Mutating a minibinder against a DUF6362 family protein from Nisaea

Target sequence: MTSTQIVPDPKWIKHYLKEAADTLHRLPRAYGKARLTAWPDVAQNSFAHEMSPGRTRPASPSPAAIDRLDESLGWMFACDQEQRIVVWARACGVAWRKLEDIDGRSHVTLRRIEDRGLAAIRDRLRKTPPPHVFRRPD

Starting minibinder: MKKKKEKKVEKKLEELYKLLEEFKEVIKKLPDSNFGDIEFLMNLMRVLEYRVERIKKTGKVDPSVNKNIKIYKKFLEEIRKQ

The predicted pose of the binder on its target:
């Protein structure tokens, strides 16, 4: 049994947040309520671009991917409100230029917010290491 | 008996439905300016709804579901205090 403890860096965290966003978009839409009509088109536009008609979609995500998605969404509890917005939008593939248009602040400011959010997630993961469904760095 | 397993699954589904209603209540009360938290909670609801559908299809409750319910209830309590 390895005794080495994984200390995820921000690149590792971003990788799995991007995977989580992809997994989430593969799930059947549980839409019932139009609560998102006031929500920025950020996620919808990003989703539409990634879901281009010429793209073949794989089958439903694996149980392991769902477990990783669920854990990754739980990481977002470590972020404050604005950090959560920026970190998640970037995980969904939203360009910095588009975030600037929606938020009104420069991408430099938004990058700093993303960095703080990733640091908060890293601090959480130092206290509660990621479960085995996540691969260790080699 | 099979009735014992079905009752256990039904009880868990009822618990998950109640949790989904708690998410809806919290989202309803959040101001629109807090759209990051709203999106976050809605994403958690999508995963929970997926797990409900898998439980209905398979007749089995994954052990990870219980851990997630506890974490989500704690988070909802923290948001309610804000």
């Amino acid at each position: 049994m390895t005794s080495t403890q994984i200390v995820p860096d921000p690149k590792w965290i971003k990788h799995y947040l991007k995977e989580a966003a992809d997994t989430l978009h593969r799930l059947p839409r549980a839409y019932g309520k139009a609560r998102l009509t006031a929500w920025p088109d950020v996620a919808q536009n990003s989703f539409a671009h990634e879901m281009s008609p010429g793209r073949t979609r794989p089958a439903s995500p694996s149980p392991a991917a769902i477990d990783r998605l669920d854990e990754s969404l739980g990481w977002m509890f470590a972020c404050d409100q604005e950090q959560r917005i920026v970190v998640w939008a970037r995980a969904c593939g939203v360009a910095w230029r588009k975030l600037e248009d929606i938020d009104g602040r420069s991408h430099v400011t938004l990058r700093r917010i993303e960095d703080r959010g990733l640091a908060a997630i890293r601090d959480r993961l130092r206290k509660t290491p990621p479960p085995h469904v996540f691969r260790r760095p080699d | 008996m099979k009735k014992k397993k079905e009752k256990k699954v039904e009880k868990k589904l009822e618990e998950l439905y109640k949790l989904l209603e708690e998410f809806k209540e919290v989202i309803k009360k959040l101001p629109d300016s807090n759209f990051g938290d709203i999106e976050f909670l809605m994403n958690l609801m999508r995963v929970l709804e997926y797990r409900v559908e898998r439980i209905k299809k398979t007749g089995k409750v994954d052990p990870s579901v219980n851990k997630n319910i506890k974490i989500y209830k704690k988070f909802l309590e923290e948001i309610r205090k804000q």

All structures and outcomes here are computed: a model's view of the interface, rather than a laboratory measurement, decides how each design fares.

Step 1. Problem: Binder R51, in helix 2, forms salt bridges with target D67 and D70, and N68, in helix 3, hydrogen-bonds to D70. What does R51H/N68V do? Solution: The pair outperforms the starting sequence in silico and becomes the working design. H51 hydrogen-bonds to target D70 and V68 rests against it, while binder Y72 loses its bond to that aspartate. Compact neighbours may suit D70, but neither mutation can be credited alone.

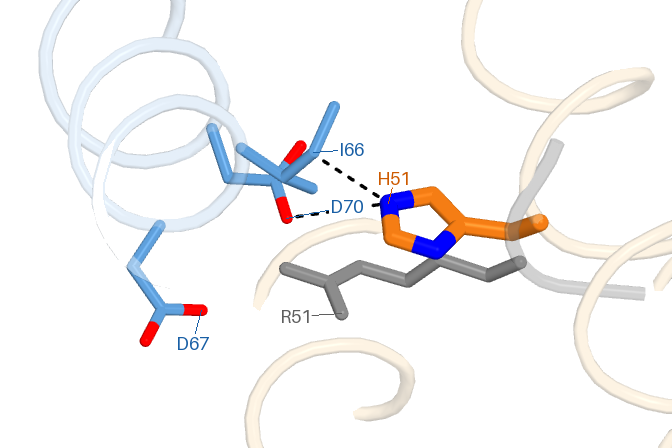
R51H near target I66, D67 and D70, with the old side chain gray, the new one orange and target residues blue. Here and below, any dashes link polar atoms that lie close in one sampled model; the description keeps to bonds found in a majority of the models.

Step 2. Problem: Binder L44, in helix 2, lies against target L73. How does L44K compare with the working design? Solution: It underperforms in silico by a wide margin, and the model cannot place the binder reliably. Lysine probably brings a charge into a nonpolar spot where nothing compensates for the water it must shed. L44 stays.

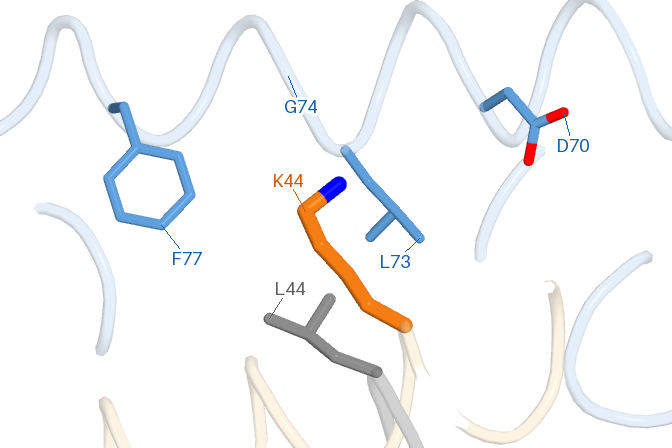
L44K with target D70, L73, G74 and F77.

Step 3. Problem: Further along helix 2, binder Y50 touches target L27, in a loop, and I66, in a helix. What follows from Y50D? Solution: The mutant badly underperforms in silico and is dropped. No trustworthy complex emerges. Aspartate is short and charged, so it likely cannot cover these hydrophobic side chains as the tyrosine ring does.

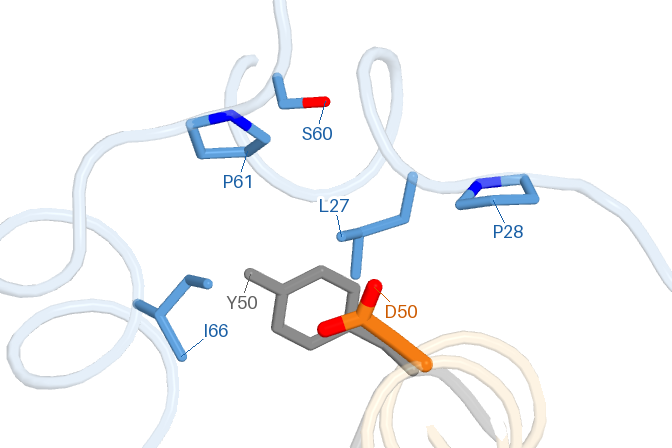
Y50D with target L27, P28 and I66.

Step 4. Problem: Binder G36, near the start of helix 2, only grazes target W39 and I85. What is the effect of G36L? Solution: Leucine outperforms glycine in silico and joins the working design. L36 reaches target F47, I85 and I102, and the binder shifts, bringing its K24 and I27 against target Y31. The side chain seems to fill a hydrophobic space that glycine leaves empty, and leucine also favors a helix more than glycine does.

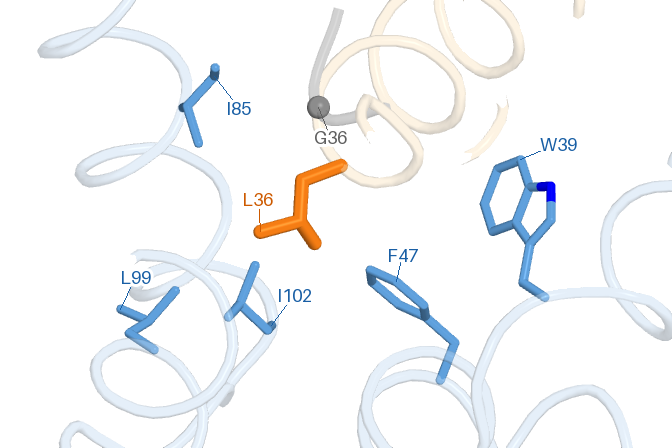
G36L with target W39, F47, I85 and I102.

Step 5. Problem: In the middle of helix 2, binder N43 sits against target L24. How does N43I fare? Solution: It underperforms heavily in silico, so N43 remains. I43 touches target W88 as well as L24, but the binder moves, losing its contacts with target Y31 and the hydrogen bond from its I27 backbone to target R35. Isoleucine branches close to the backbone and may be the wrong shape for this site.

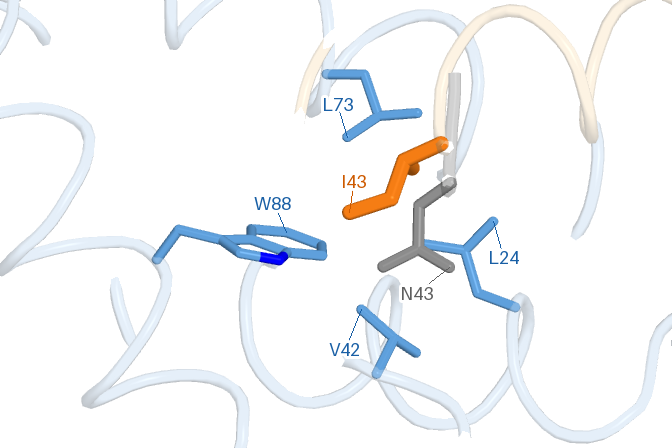
N43I with target L24, L73 and W88.

Step 6. Problem: Binder Y50 still covers target L27 and I66. What happens with Y50F, which removes only the hydroxyl? Solution: Phenylalanine underperforms tyrosine in silico and is set aside. F50 touches the same residues, so the contacts do not explain the decline. Since aspartate costs far more, the ring probably does most of the work, with the hydroxyl adding something.

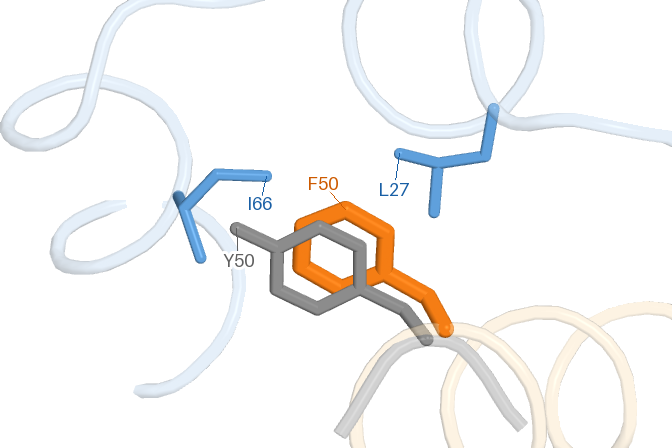
Y50F with target L27 and I66.

Step 7. Problem: Binder K24, in helix 1, leans on target Y31. Where does K24Q leave the design? Solution: It underperforms in silico, and lysine is retained. Q24 finds no lasting partner. Binder I27 also leaves Y31 and S64 loses its hydrogen bond to target D70, although L44 and V47 gain contact with target L73. The longer lysine may be better able to lie along the tyrosine ring.

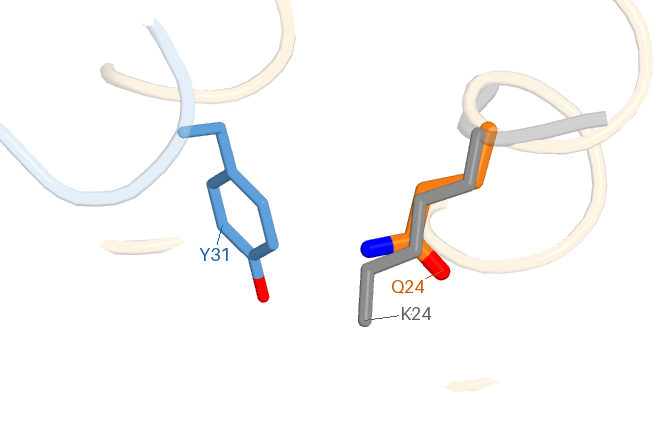
K24Q with target Y31.

Step 8. Problem: Binder F40, in helix 2, nestles among target L73, M76, F77, R84 and W88. What comes of F40L? Solution: The result is severe underperformance in silico, with no dependable placement of the binder. Leucine is hydrophobic too, but it probably lacks the size and flat face needed to span this pocket. The working design keeps F40.

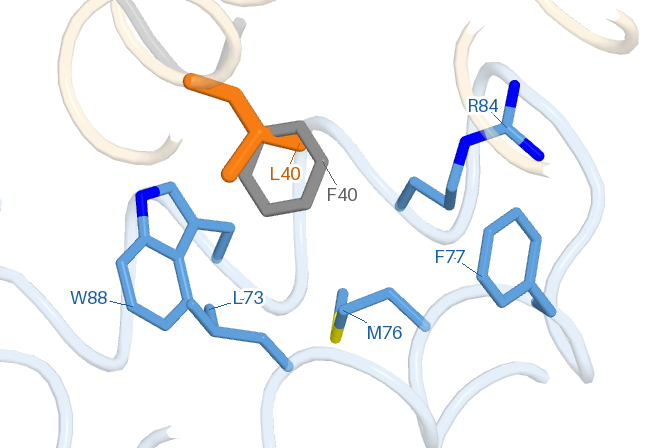
F40L with target L73, M76, F77, R84 and W88.

Step 9. Problem: Binder D37, in helix 2, hydrogen-bonds to target Q81, forms a salt bridge with R84 and touches I85. What does D37L change? Solution: It outperforms the working design in silico and is carried forward. L37 gives up the polar bonds and stays against I85. Binder F40, L44 and I71 leave target F77, while K74 meets it, L44 gains target L73 and I71 gains target G74. Extending the hydrophobic surface beside binder L36 may be worth more than the salt bridge.

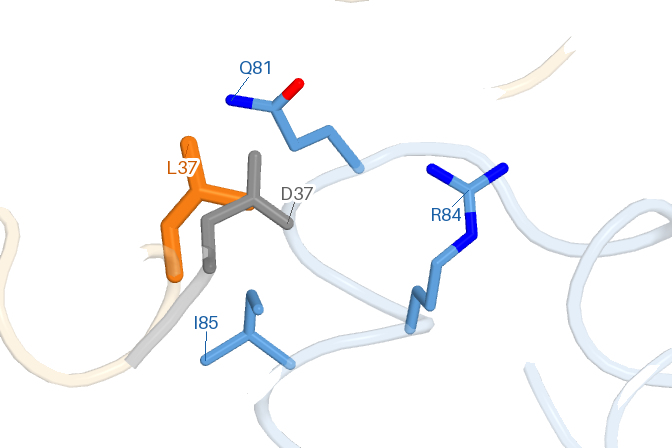
D37L with target Q81, R84 and I85.

Step 10. Problem: Binder N43 contacts target L24, and the binder's last residue, Q82, just brushes target Q81. How does N43M/Q82Y perform? Solution: The double mutant underperforms in silico and is discarded. M43 spreads across target L24, W39, W88 and C92, Y82 remains marginal, and binder S64 loses its hydrogen bond to target D70. Either mutation could be responsible, but together with N43I this hints that nonpolar bulk alone does not satisfy position 43.

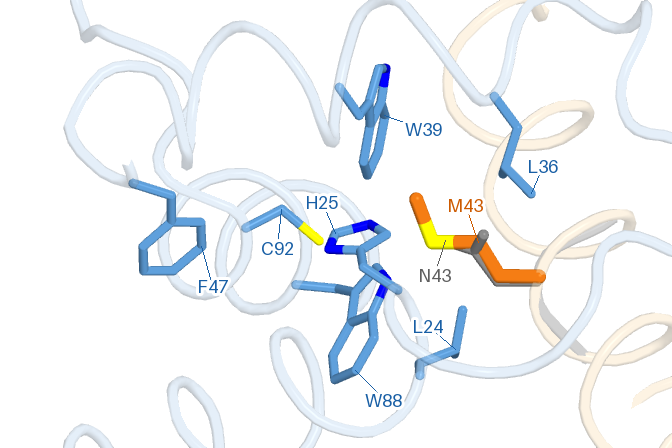
N43M with target L24, W39, W88 and C92.

Step 11. Problem: Binder V68, in helix 3, rests on target D70, next to the equally acidic E71. What results from V68R? Solution: Arginine underperforms sharply in silico, leaving valine in place. R68 does form salt bridges with both acids and bonds to the D70 backbone. However, binder S64 loses its bond to D70, I71 leaves target G74 for F77, and K74 loses F77. The long side chain may disturb the seating of helix 3, outweighing the charge pairing.

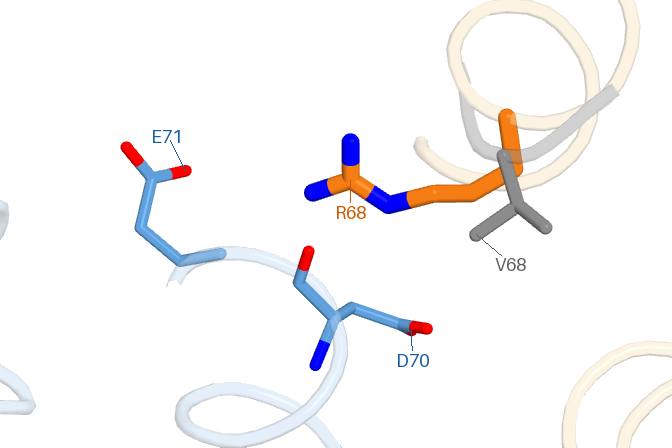
V68R with target D70 and E71.

Step 12. Problem: Binder I27, in helix 1, now has no persistent target contact, while M42, in helix 2, touches target L36 and W39. What does I27L/M42L bring? Solution: The pair is about level in silico and is not adopted. L27 stays clear of the target, L42 keeps only W39, and binder E78 gains contact with target F77. Both swaps preserve nonpolar character, which may be why so little changes.

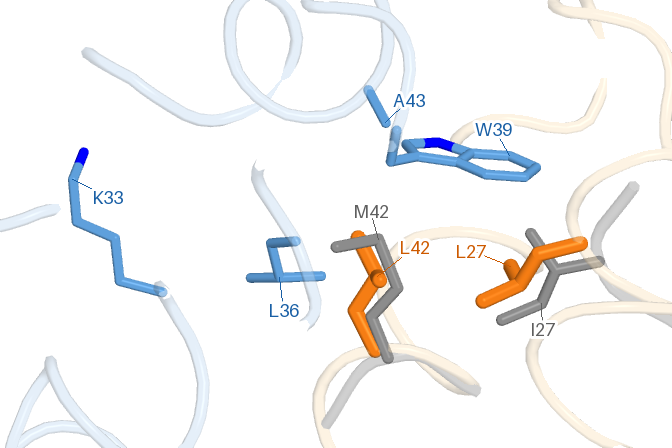
M42L and I27L with target K33, L36, W39 and A43.

Step 13. Problem: Binder F75, in helix 3, contacts target M76, F77 and R84. How does F75V turn out? Solution: Valine greatly underperforms phenylalanine in silico and is rejected. V75 retains only target F77, and binder K74 loses its contact there. The small side chain apparently cannot reach across the patch that F75 shares with binder F40.

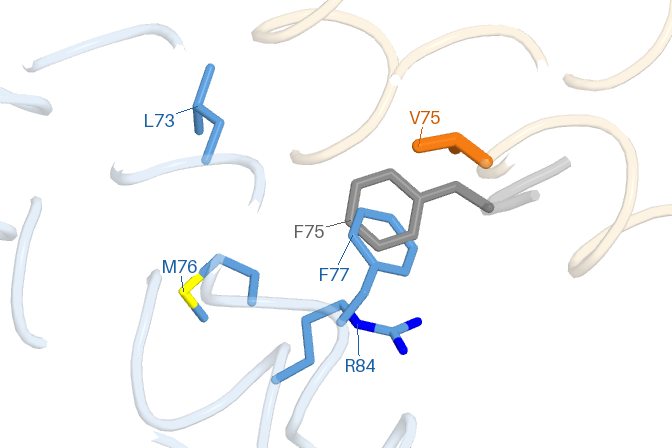
F75V with target M76, F77 and R84.

Step 14. Problem: Binder N43 still lies against target L24. What is the outcome of N43H? Solution: Histidine outperforms asparagine in silico and enters the working design. H43 touches target L24, W39 and W88 and hydrogen-bonds to W88. Isoleucine and methionine also reach that tryptophan but make no such bond, so the advantage likely comes from a flat ring that can both pack and take part in a polar interaction.

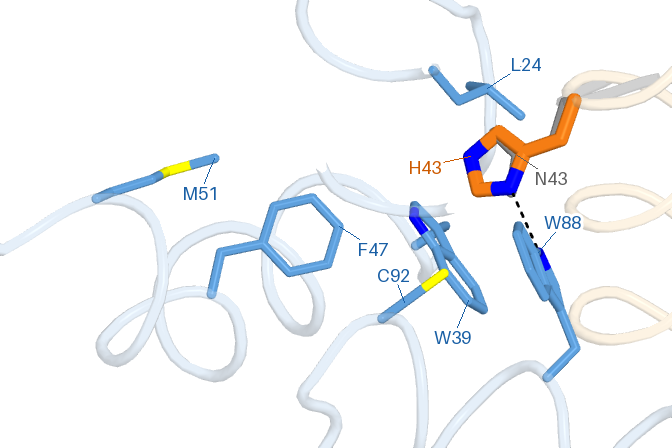
N43H with target L24, W39 and W88.

Step 15. Problem: Binder K2, at the start of helix 1, makes no regular contact with the target. What does K2T do? Solution: Performance in silico is essentially unchanged, and K2 stays. T2 is likewise out of contact, the probable reason it matters little. Elsewhere, binder E39 loses a hydrogen bond to target W39, and binder R46 no longer sits close to the similarly charged target R29.

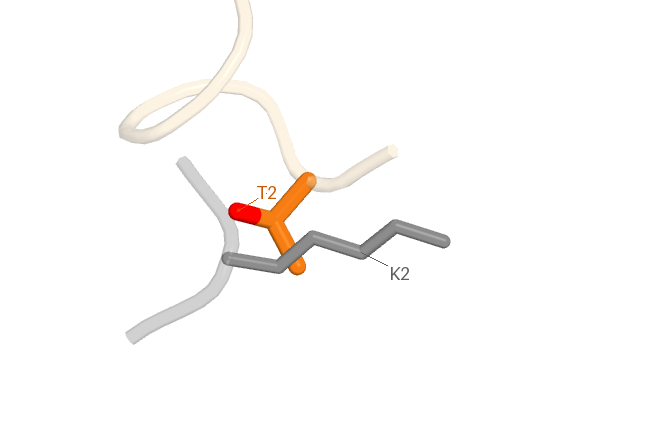
K2T, with no target residue near enough to draw.

Step 16. Problem: Binder N34, in the loop before helix 2, has no stable partner, and M42 touches target L36. How does N34R/M42K compare? Solution: The pair roughly ties the working design in silico and is not kept. R34 only skims target Q81, and K42 skims target L36 and T37, while binder F40 trades target M76 for I85. Both positions seem peripheral enough for a charge to remain in water.

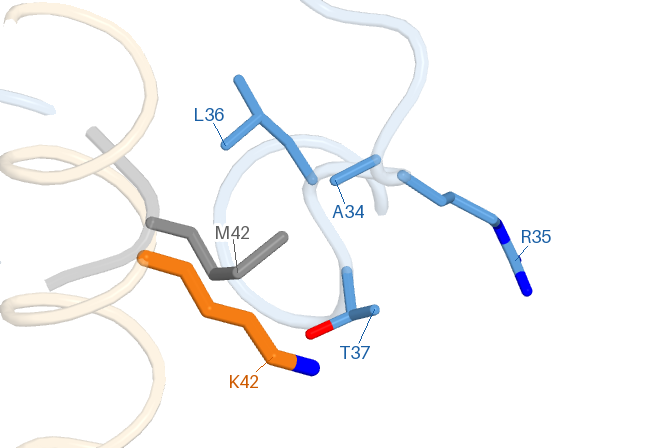
M42K with target R35, L36 and T37.

Step 17. Problem: Binder S64, in helix 3, touches and hydrogen-bonds to target D70. What follows from S64T? Solution: The two perform much alike in silico, so serine remains. T64 makes only glancing contact with target D67 and D70, and a few contacts from helix 2 to target L36 and W39 lapse. The serine's hydrogen bond appears dispensable, so its loss alone is unlikely to explain the earlier declines.

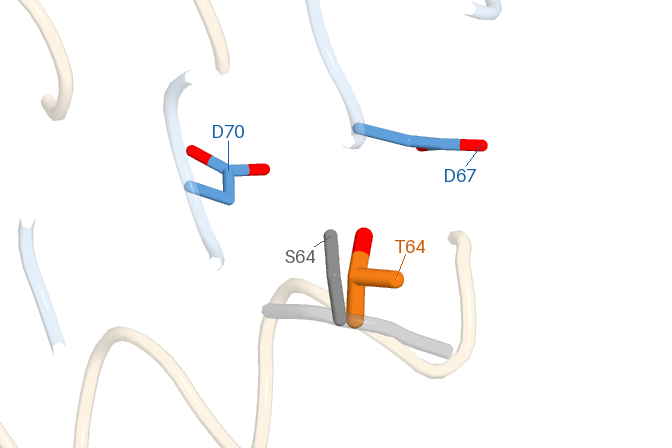
S64T with target D67 and D70.

Step 18. Problem: Binder L36 now lies against target W39, I85 and I102. What is the effect of L36I? Solution: The isomer underperforms dramatically in silico, and leucine stays. I36 keeps I85 and I102 but misses W39. In helix 3, binder I71 gains target F77, K74 loses it, and F75 loses target M76. Leucine beats both glycine and isoleucine, suggesting that the site needs hydrophobic volume with the branch set away from the backbone.

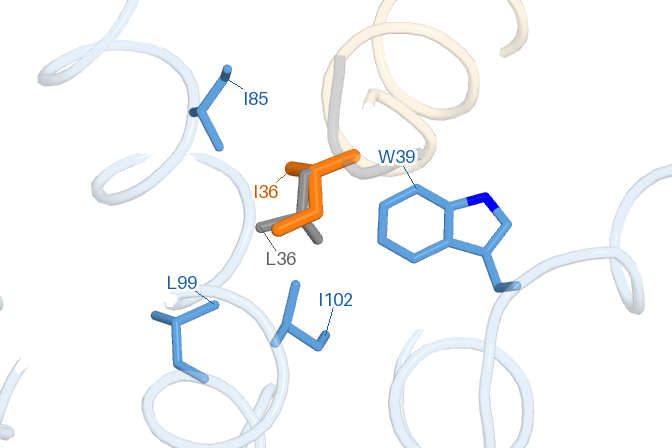
L36I with target W39, I85, L99 and I102.

The best design overall is the one from step 14, carrying G36L/D37L/N43H/R51H/N68V. It far outperforms the starting minibinder in silico, and its interface is predicted with confidence.

Final sequence: MKKKKEKKVEKKLEELYKLLEEFKEVIKKLPDSNFLLIEFLMHLMRVLEYHVERIKKTGKVDPSVNKVIKIYKKFLEEIRKQ

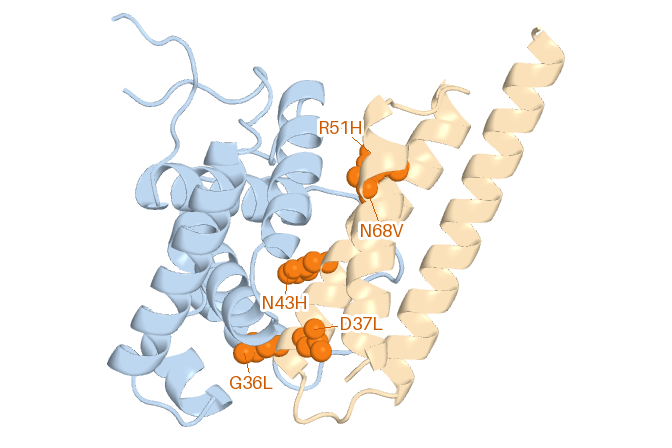
The final complex, with the target pale blue, the binder pale orange and the side chains that differ from the start as orange spheres.

For this target, the predictions favor a largely hydrophobic face on binder helix 2, supported by helix 3. Leucines at binder positions 36 and 37 cover the region around target I85, and L44 meets target L73. Phenylalanines at 40 and 75 fill the patch around target M76 and R84, and tyrosine at 50 covers target L27 and I66. Position 43 does best with histidine, which packs and hydrogen-bonds at target W88. Beside target D70, the predictions favor H51 and V68, tested as a pair, and at binder position 24 they prefer lysine to glutamine.

They disfavor shrinking the aromatic residues, removing the hydroxyl of Y50, placing lysine at 44 or aspartate at 50, and using isoleucine at 36 or 43. Salt bridges are no guarantee of better predicted binding, as arginine at 68 shows. Binder positions 2, 27, 34, 42 and 64 tolerate the mutations tried, with little computed gain or loss.